Shaping a nanobody against the bacterial protein SAOUHSC_00941

A protein surface that mixes greasy and polar groups poses an awkward chemical problem: a binder has to cover the greasy ones while replacing the hydrogen bonds that the polar ones would otherwise make with water. The site considered here, on the bacterial UPF0738 protein SAOUHSC_00941, is such a mixture, spread over strands and helices.

The target sequence is: MRLYINEIKIKDDILYCYTEDSIKGLSEVGQMLVDSDNYAFAYTLDDGKAYAYLIFVQETWTMLHENMTKKIIINDELELTEFHQELTYILDNIKGNNNYGKEFVATVEETFDIE

The starting nanobody is: QVQLQESGGGLVQAGGSLRLSCAASGRTSRIIFNGWYRQAPGKEREFVATINVIGSTEYADSVKGRFTISRDNAKNTVYLQMNSLKPEDTAVYYCAAAEKPTGPGPFSPGGYAYWGQGTQVTVSS

Here is the predicted structure of the unmutated complex.
Amino acid sequence: MRLYINEIKIKDDILYCYTEDSIKGLSEVGQMLVDSDNYAFAYTLDDGKAYAYLIFVQETWTMLHENMTKKIIINDELELTEFHQELTYILDNIKGNNNYGKEFVATVEETFDIE
Amino acid sequence: QVQLQESGGGLVQAGGSLRLSCAASGRTSRIIFNGWYRQAPGKEREFVATINVIGSTEYADSVKGRFTISRDNAKNTVYLQMNSLKPEDTAVYYCAAAEKPTGPGPFSPGGYAYWGQGTQVTVSS
């Protein structure tokens, strides 16, 4: 199940992200995945039976970069406690790594200001 | 507790094709990454292809456009379709799986916890 983040707000130094889908019964798994074909990052959740994925499409990346150190809360109810660490990890793995595809790598490096 | 078994290796002439299979058994429901690696005699084990649980695929430059990784979730099986084979593709091919890659990430052998025994692919000129 893919849950797309479609709205982001900053309030009281917290990054509030919203998906139209309900996240009731979901808890974080915390691993972030790269979807290089769709220019997206996926944060893993589960419902005790199957994985669900919070999808951060390319349009959200500038806000993520500008607010990397802030707490992130989904639908006013779920904090993603591993988000910063996992995003940093995947950015380090993408940096200069043409296995992800040259255009994808260049886009990520430009958006997240990676040298 | 995941067991992996490769099959489909063999002898093929340059320009030919092979399809490798990697059947997984045991506690497979938490596998997030699957990959193919190869090792030629006297060489280090090298990355070939990876697929993650959301279906995103990545390839080593040397195989892009020739090899395709895919996954059949119903059969718990990962495939490597190898087309336009070259003598330099000759190697033992290993499948690998991980619940959570660590260290240098999903392109390094060190990021995978489970490994198959390998299947020989020999490409004759």

All structures and binding effects described here come from computation, and none from laboratory measurement. Residues are numbered sequentially along each chain, without an antibody numbering scheme. Each mutant is made from and compared with the reference, the best design so far, which at first is the starting nanobody. CDR1, CDR2 and CDR3 are its binding loops.

Q: Binder Ile54, in CDR2, rests against target Leu33, Asp35 and Tyr53 and makes a backbone hydrogen bond to target Arg2. What does Ile54Lys do?

A: It is predicted to weaken binding. No reliable pose emerges, but a charged tip is probably a poor match for this partly hydrophobic patch.

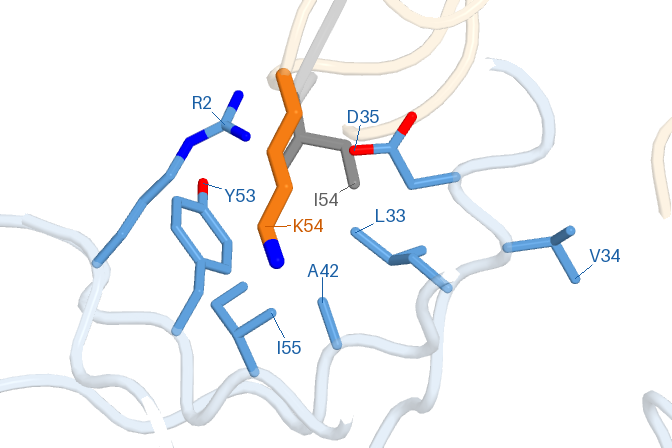
Ile54Lys is overlaid on the reference pose near target Arg2, Leu33, Asp35 and Tyr53, with the old side chain gray, the new one orange and target residues blue. Throughout, dashed lines are the polar contacts of just the one model drawn; the text counts only contacts that most of the models share.

Q: Binder Arg30, in CDR1, forms a salt bridge with target Asp46. What if it changes along with the isoleucine beside target Leu33 and Tyr53, in Arg30Ser/Ile54Leu?

A: The predicted effect is negative, and the new contacts are uncertain. The lost charge, the altered branching or both could be responsible.

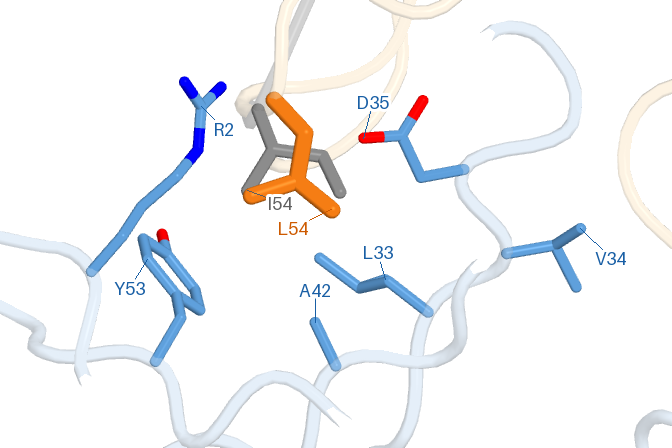
Ile54Leu is shown with target Arg2, Leu33, Asp35 and Tyr53.

Q: How does Arg30Lys fare, giving target Asp46 a different positive neighbor?

A: Predicted binding is about the same, so the reference stays. The lysine only grazes target Tyr51, and both the salt bridge and a hydrogen bond from binder Ser56 to the backbone of target Ser36 disappear. That particular salt bridge therefore seems dispensable.

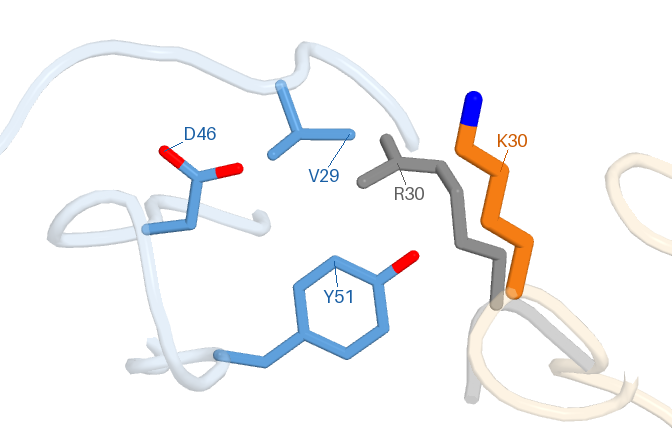
Arg30Lys is shown with target Val29, Asp46 and Tyr51.

Q: What about Arg30Ser alone, which swaps the partner of target Asp46 for a small, neutral residue?

A: This is predicted to diminish binding, with no dependable pose. Since lysine is tolerated, length or positive charge may be what counts here. The serine could also account for the earlier double mutant's result, leaving the effect of Ile54Leu unknown.

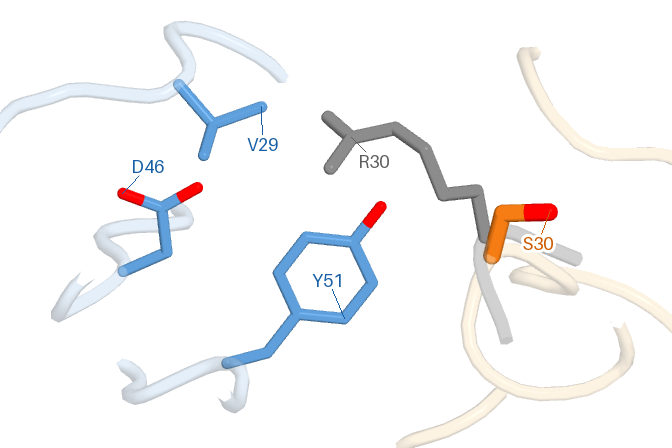
Arg30Ser appears beside target Val29, Asp46 and Tyr51.

Q: Binder Lys100, in CDR3, makes only glancing contact with target Gln31. What follows from Lys100Leu?

A: Binding is predicted to weaken. The mutant cannot be placed with confidence, and the lysine's slight contact does not explain the loss.

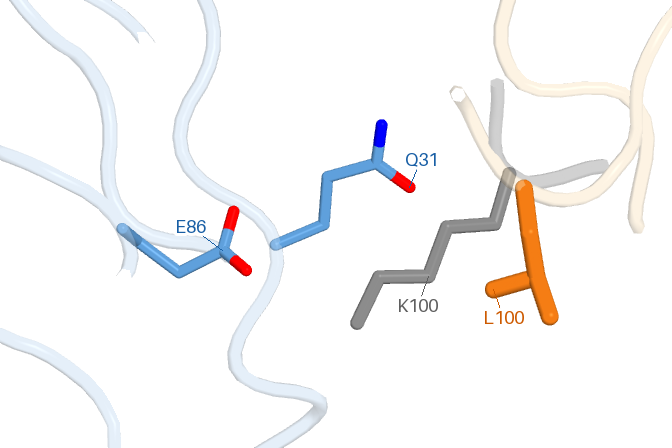
Lys100Leu is overlaid on the reference pose near target Gln31 and Glu86.

Q: Binder Ser56, in CDR2, hydrogen-bonds to the backbone of target Val34 and Ser36. What is the effect of Ser56Gly?

A: The predicted effect is negative, and the pose is unresolved. Glycine has no hydroxyl to offer the target backbone, and it may also loosen the loop.

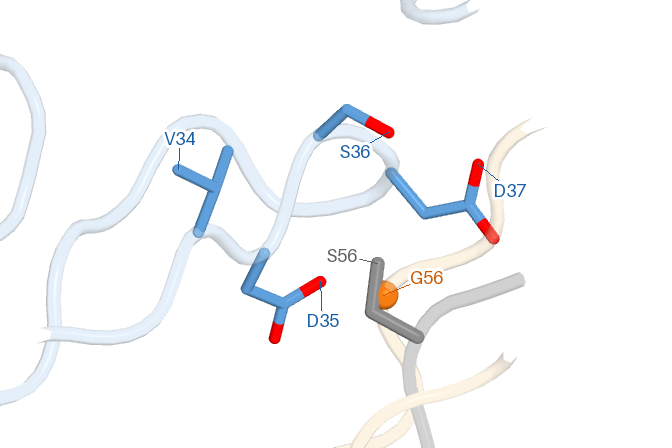
Ser56Gly is shown with target Val34, Asp35 and Ser36.

Q: Binder Phe33 lies against target Leu33, while binder Pro101 brushes target Gln31 and Tyr89. How does Phe33Asp/Pro101Gly compare?

A: The pair is predicted to diminish binding and gives no trustworthy pose. A carboxylate next to leucine and a floppier CDR3 are both plausible costs, but this mutant cannot separate them.

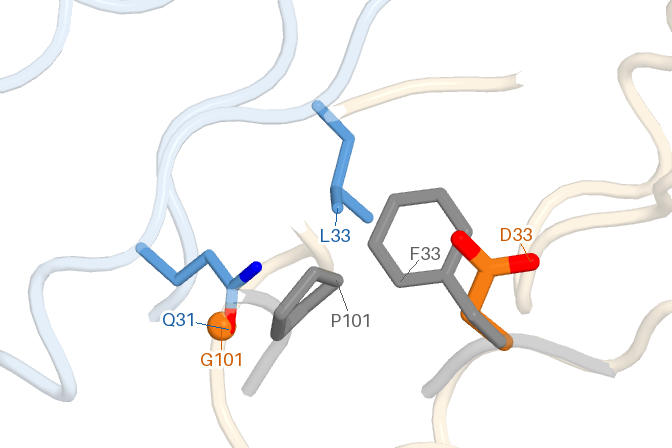
Phe33Asp/Pro101Gly is overlaid on the reference pose near target Gln31 and Leu33.

Q: Binder Phe107, in CDR3, nestles against target Asn97, Asn99 and Tyr100. What happens with Phe107Gly?

A: The mutation is predicted to weaken binding. Its contacts are uncertain, though removing the ring presumably leaves this patch uncovered.

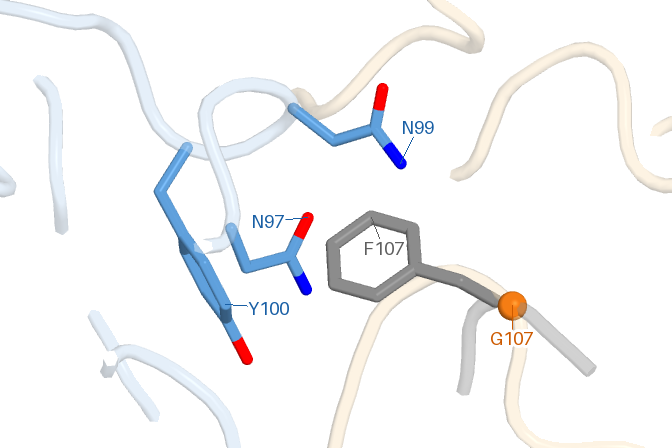
Phe107Gly is shown with target Asn97, Asn99 and Tyr100.

Q: And Phe107Arg, which offers those same target residues a long, charged side chain?

A: Here too the predicted effect is negative, without a clear pose. Taken with glycine, this suggests that size alone is insufficient and that a neutral ring suits the target's amides and tyrosine.

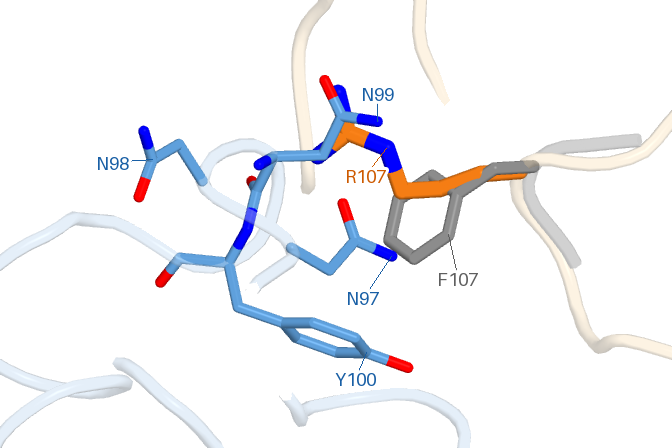
Phe107Arg is overlaid on the reference pose near target Asn97, Asn99 and Tyr100.

Q: Binder Asn52, in CDR2, hydrogen-bonds to the backbone of target Val34. What does Asn52Leu do?

A: It is predicted to diminish binding, and no reliable arrangement is found. Leucine is similar in size but its side chain cannot hydrogen-bond, so it may leave a target backbone group without a partner.

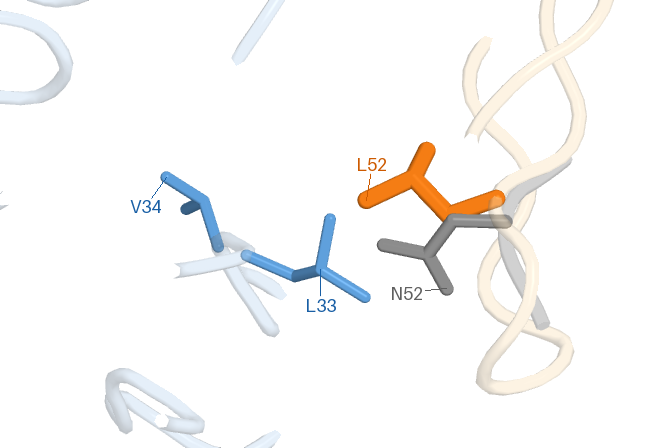
Asn52Leu appears beside target Leu33 and Val34.

Q: Binder Ile32, in CDR1, sits against target Leu33 and Tyr51. What comes of Ile32Leu?

A: It is predicted to strengthen binding, and this mutant becomes the reference. The leucine keeps contact with target Tyr51 and meets Gln31 in place of Leu33. Because the two side chains are isomers, the gain probably reflects shape, with the branch now one carbon farther from the backbone.

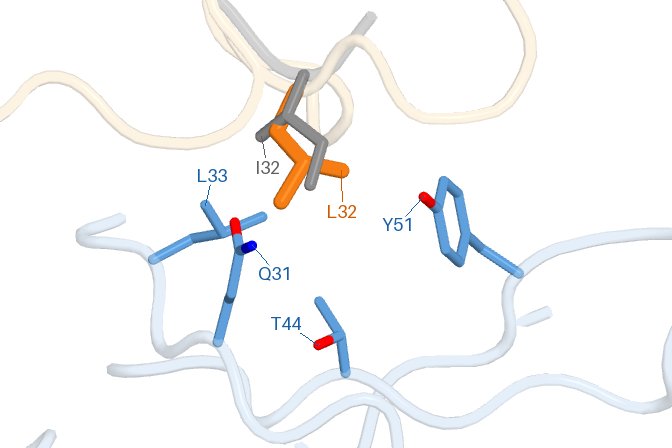
Ile32Leu is shown with target Gln31, Leu33 and Tyr51.

Q: In this reference, binder Gly103 in CDR3 just reaches target Tyr89. What does Gly103Tyr change?

A: Predicted binding is essentially unchanged, and glycine stays. The new tyrosine also only skims target Tyr89, so its ring apparently finds little to cover.

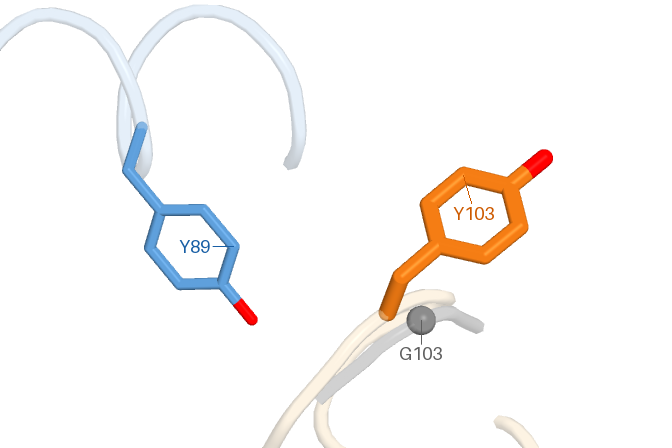
Gly103Tyr appears beside target Tyr89.

Q: Binder Leu32 contacts target Gln31 and Tyr51, and binder Ser56 hydrogen-bonds to the backbone of target Ser36. How does Leu32Ile/Ser56Leu fare?

A: The predicted effect is strongly negative, with no dependable pose. One mutation undoes the earlier gain, and the other likely adds a cost by putting a greasy group against polar backbone.

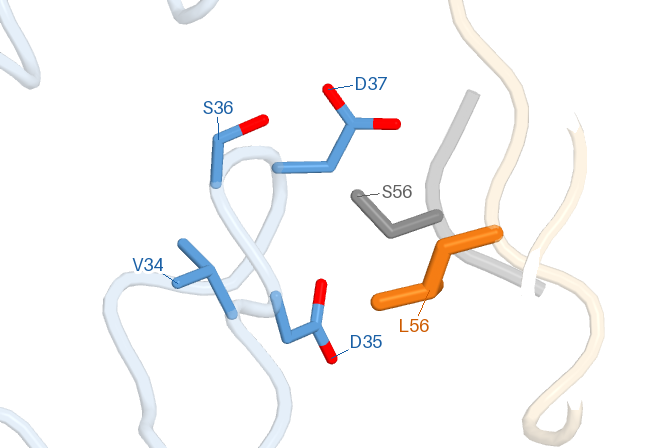
Ser56Leu is shown with target Val34, Asp35 and Ser36.

Q: Binder Glu58, in CDR2, hydrogen-bonds to target Ser36 and leans on target Tyr100. What is the result of Glu58Ile?

A: The predicted effect is about neutral, so the reference holds. Isoleucine gives up the hydrogen bond and lies against target Asn99 and Tyr100, perhaps an even trade.

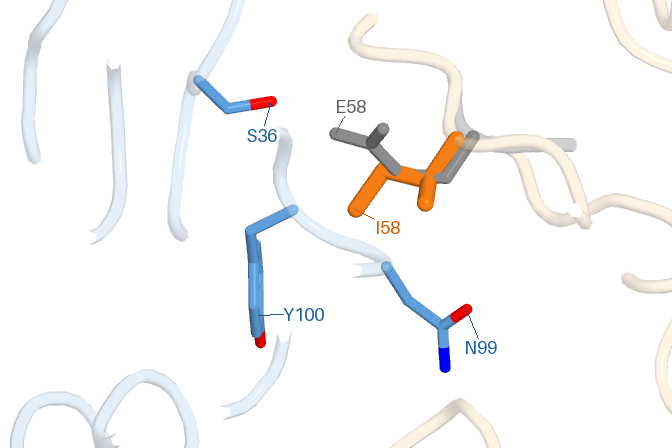
Glu58Ile is shown with target Ser36, Asn99 and Tyr100.

Q: What if that glutamate, next to target Ser36 and Tyr100, is replaced through Glu58Tyr?

A: This is predicted to boost binding, and Tyr58 joins Leu32 in the reference. The tyrosine presses against target Ser36 and Tyr100 and hydrogen-bonds to the backbone of Val34 and Ser36, probably benefiting from doing both jobs at once.

Other contacts shift too. Binder Ser56 trades its hydrogen bond to the target Ser36 backbone for one to Asp35. The backbones of binder Gly103 and Gly105 take over from Pro101 in bonding to target Tyr89, and binder Lys100 loses a salt bridge that it makes with target Glu86 in the previous reference.

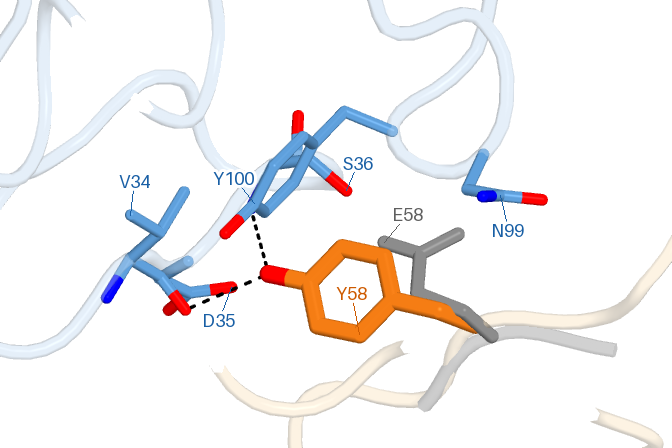
Glu58Tyr is shown with target Val34, Asp35, Ser36 and Tyr100.

Q: Binder Ile54 still covers target Leu33, Asp35 and Tyr53, while the backbone of binder Pro104 hydrogen-bonds to target Asn93. What does Ile54Asn/Pro104Leu do?

A: It is predicted to weaken binding greatly, leaving the pose undetermined. A polar residue at position 54 may fit poorly, as lysine seems to, and losing proline may reshape CDR3. Neither mutation is tested alone.

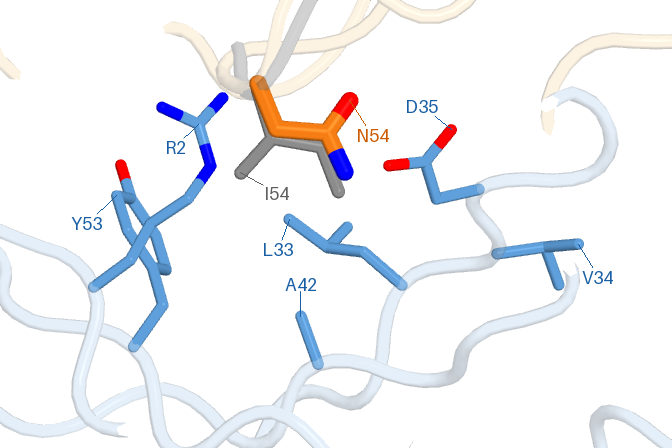
Ile54Asn is overlaid on the reference pose near target Arg2, Leu33, Asp35 and Tyr53.

Q: Binder Tyr58 spans target Tyr100 and the backbone of Val34 and Ser36. How does Tyr58Gln compare?

A: Binding is predicted to diminish. Glutamine hydrogen-bonds to target Ser36 and touches Asn99 and Tyr100, but the tyrosine's bonds to the backbone are gone, as is the bond from binder Ser56 to target Asp35. It may lack the necessary reach and rigidity.

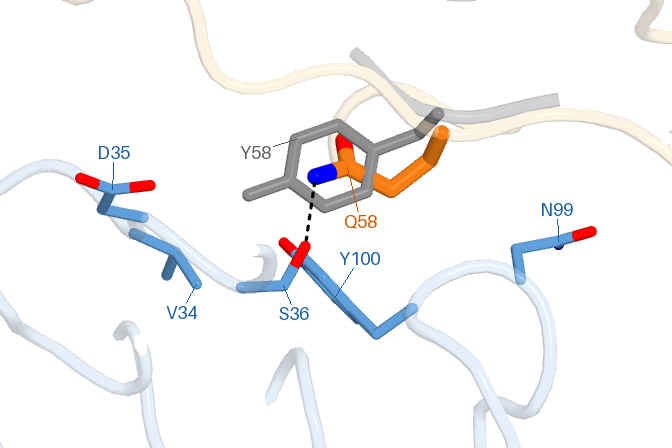
Tyr58Gln is shown with target Val34, Ser36, Asn99 and Tyr100.

Q: What about Tyr58His, which presents a different aromatic ring to target Val34, Ser36 and Tyr100?

A: The predicted effect is negative. Histidine contacts target Tyr100 and hydrogen-bonds to Ser36, and binder Lys100 regains its salt bridge with target Glu86. However, binder Ser56 loses its bonds to target Val34 and Asp35. A ring alone seems insufficient without tyrosine's hydroxyl reaching the target backbone.

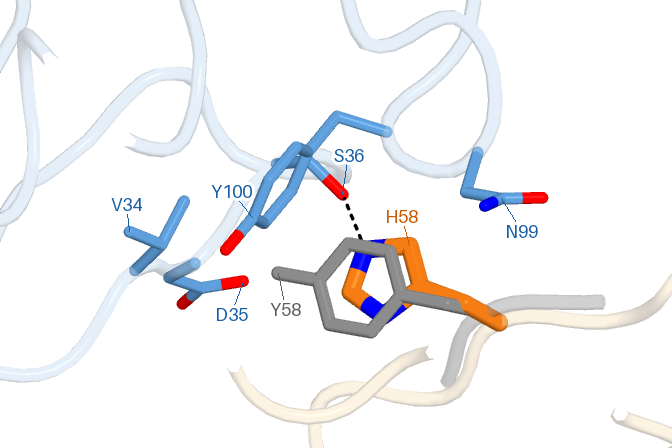
Tyr58His is shown with target Val34, Asp35, Ser36 and Tyr100.

Q: Binder Tyr59, in CDR2, lightly touches target Asn99, and binder Pro101, in CDR3, grazes target Gln31 and Tyr89. What happens with Tyr59Phe/Pro101Leu?

A: The pair is predicted to strengthen binding greatly and becomes the reference. Binder Phe59 remains marginal against target Asn99, whereas binder Leu101 makes a backbone hydrogen bond to target Gln31, which binder Phe33 now also contacts. Replacing proline frees a backbone NH and may let the loop settle differently, though neither mutation can be credited alone.

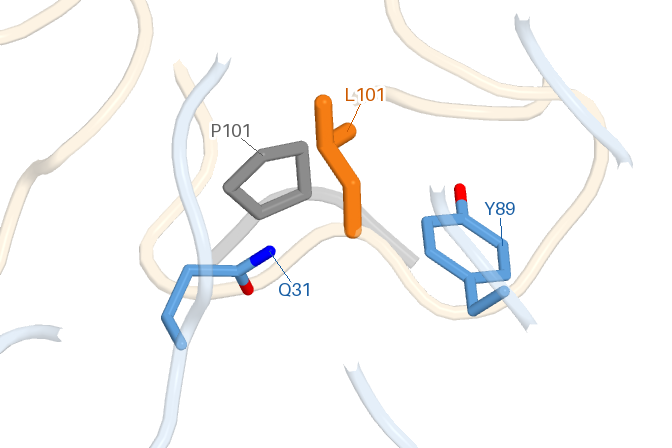
Pro101Leu is shown with target Gln31 and Tyr89.

The best design overall carries Ile32Leu/Glu58Tyr/Tyr59Phe/Pro101Leu. It is predicted to bind far better than the start, and its interface is modelled with confidence.

Its sequence is: QVQLQESGGGLVQAGGSLRLSCAASGRTSRILFNGWYRQAPGKEREFVATINVIGSTYFADSVKGRFTISRDNAKNTVYLQMNSLKPEDTAVYYCAAAEKLTGPGPFSPGGYAYWGQGTQVTVSS

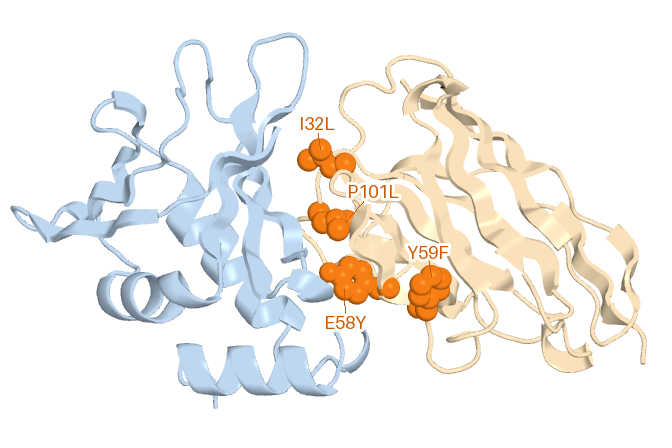
The final complex is shown with the target pale blue, the binder pale orange and the side chains that differ from the start as orange spheres.

So what does this target want? Over the strand residues Gln31, Leu33, Tyr51 and Tyr53 of the target, the predictions favor hydrophobic cover, supplied by binder Leu32, Phe33, Val53 and Ile54. Along target Val34 to Ser36, they favor hydrogen-bonding side chains: the amide of binder Asn52 and the hydroxyls of Ser56 and Tyr58. Around target Asn99 and Tyr100, they favor aromatic rings at binder positions 58 and 107, with the framework's Phe47 alongside.

CDR3 also works through its backbone, with binder Leu101, Gly103, Pro104 and Gly105 bonding to target Gln31, Tyr89 or Asn93. The predictions support keeping binder Phe59 and Leu101 together, lysine at 100, and arginine or lysine at 30. They argue against lysine at 54, stripping the polar groups from 52 or 56, and exchanging the ring at 107 for glycine or arginine.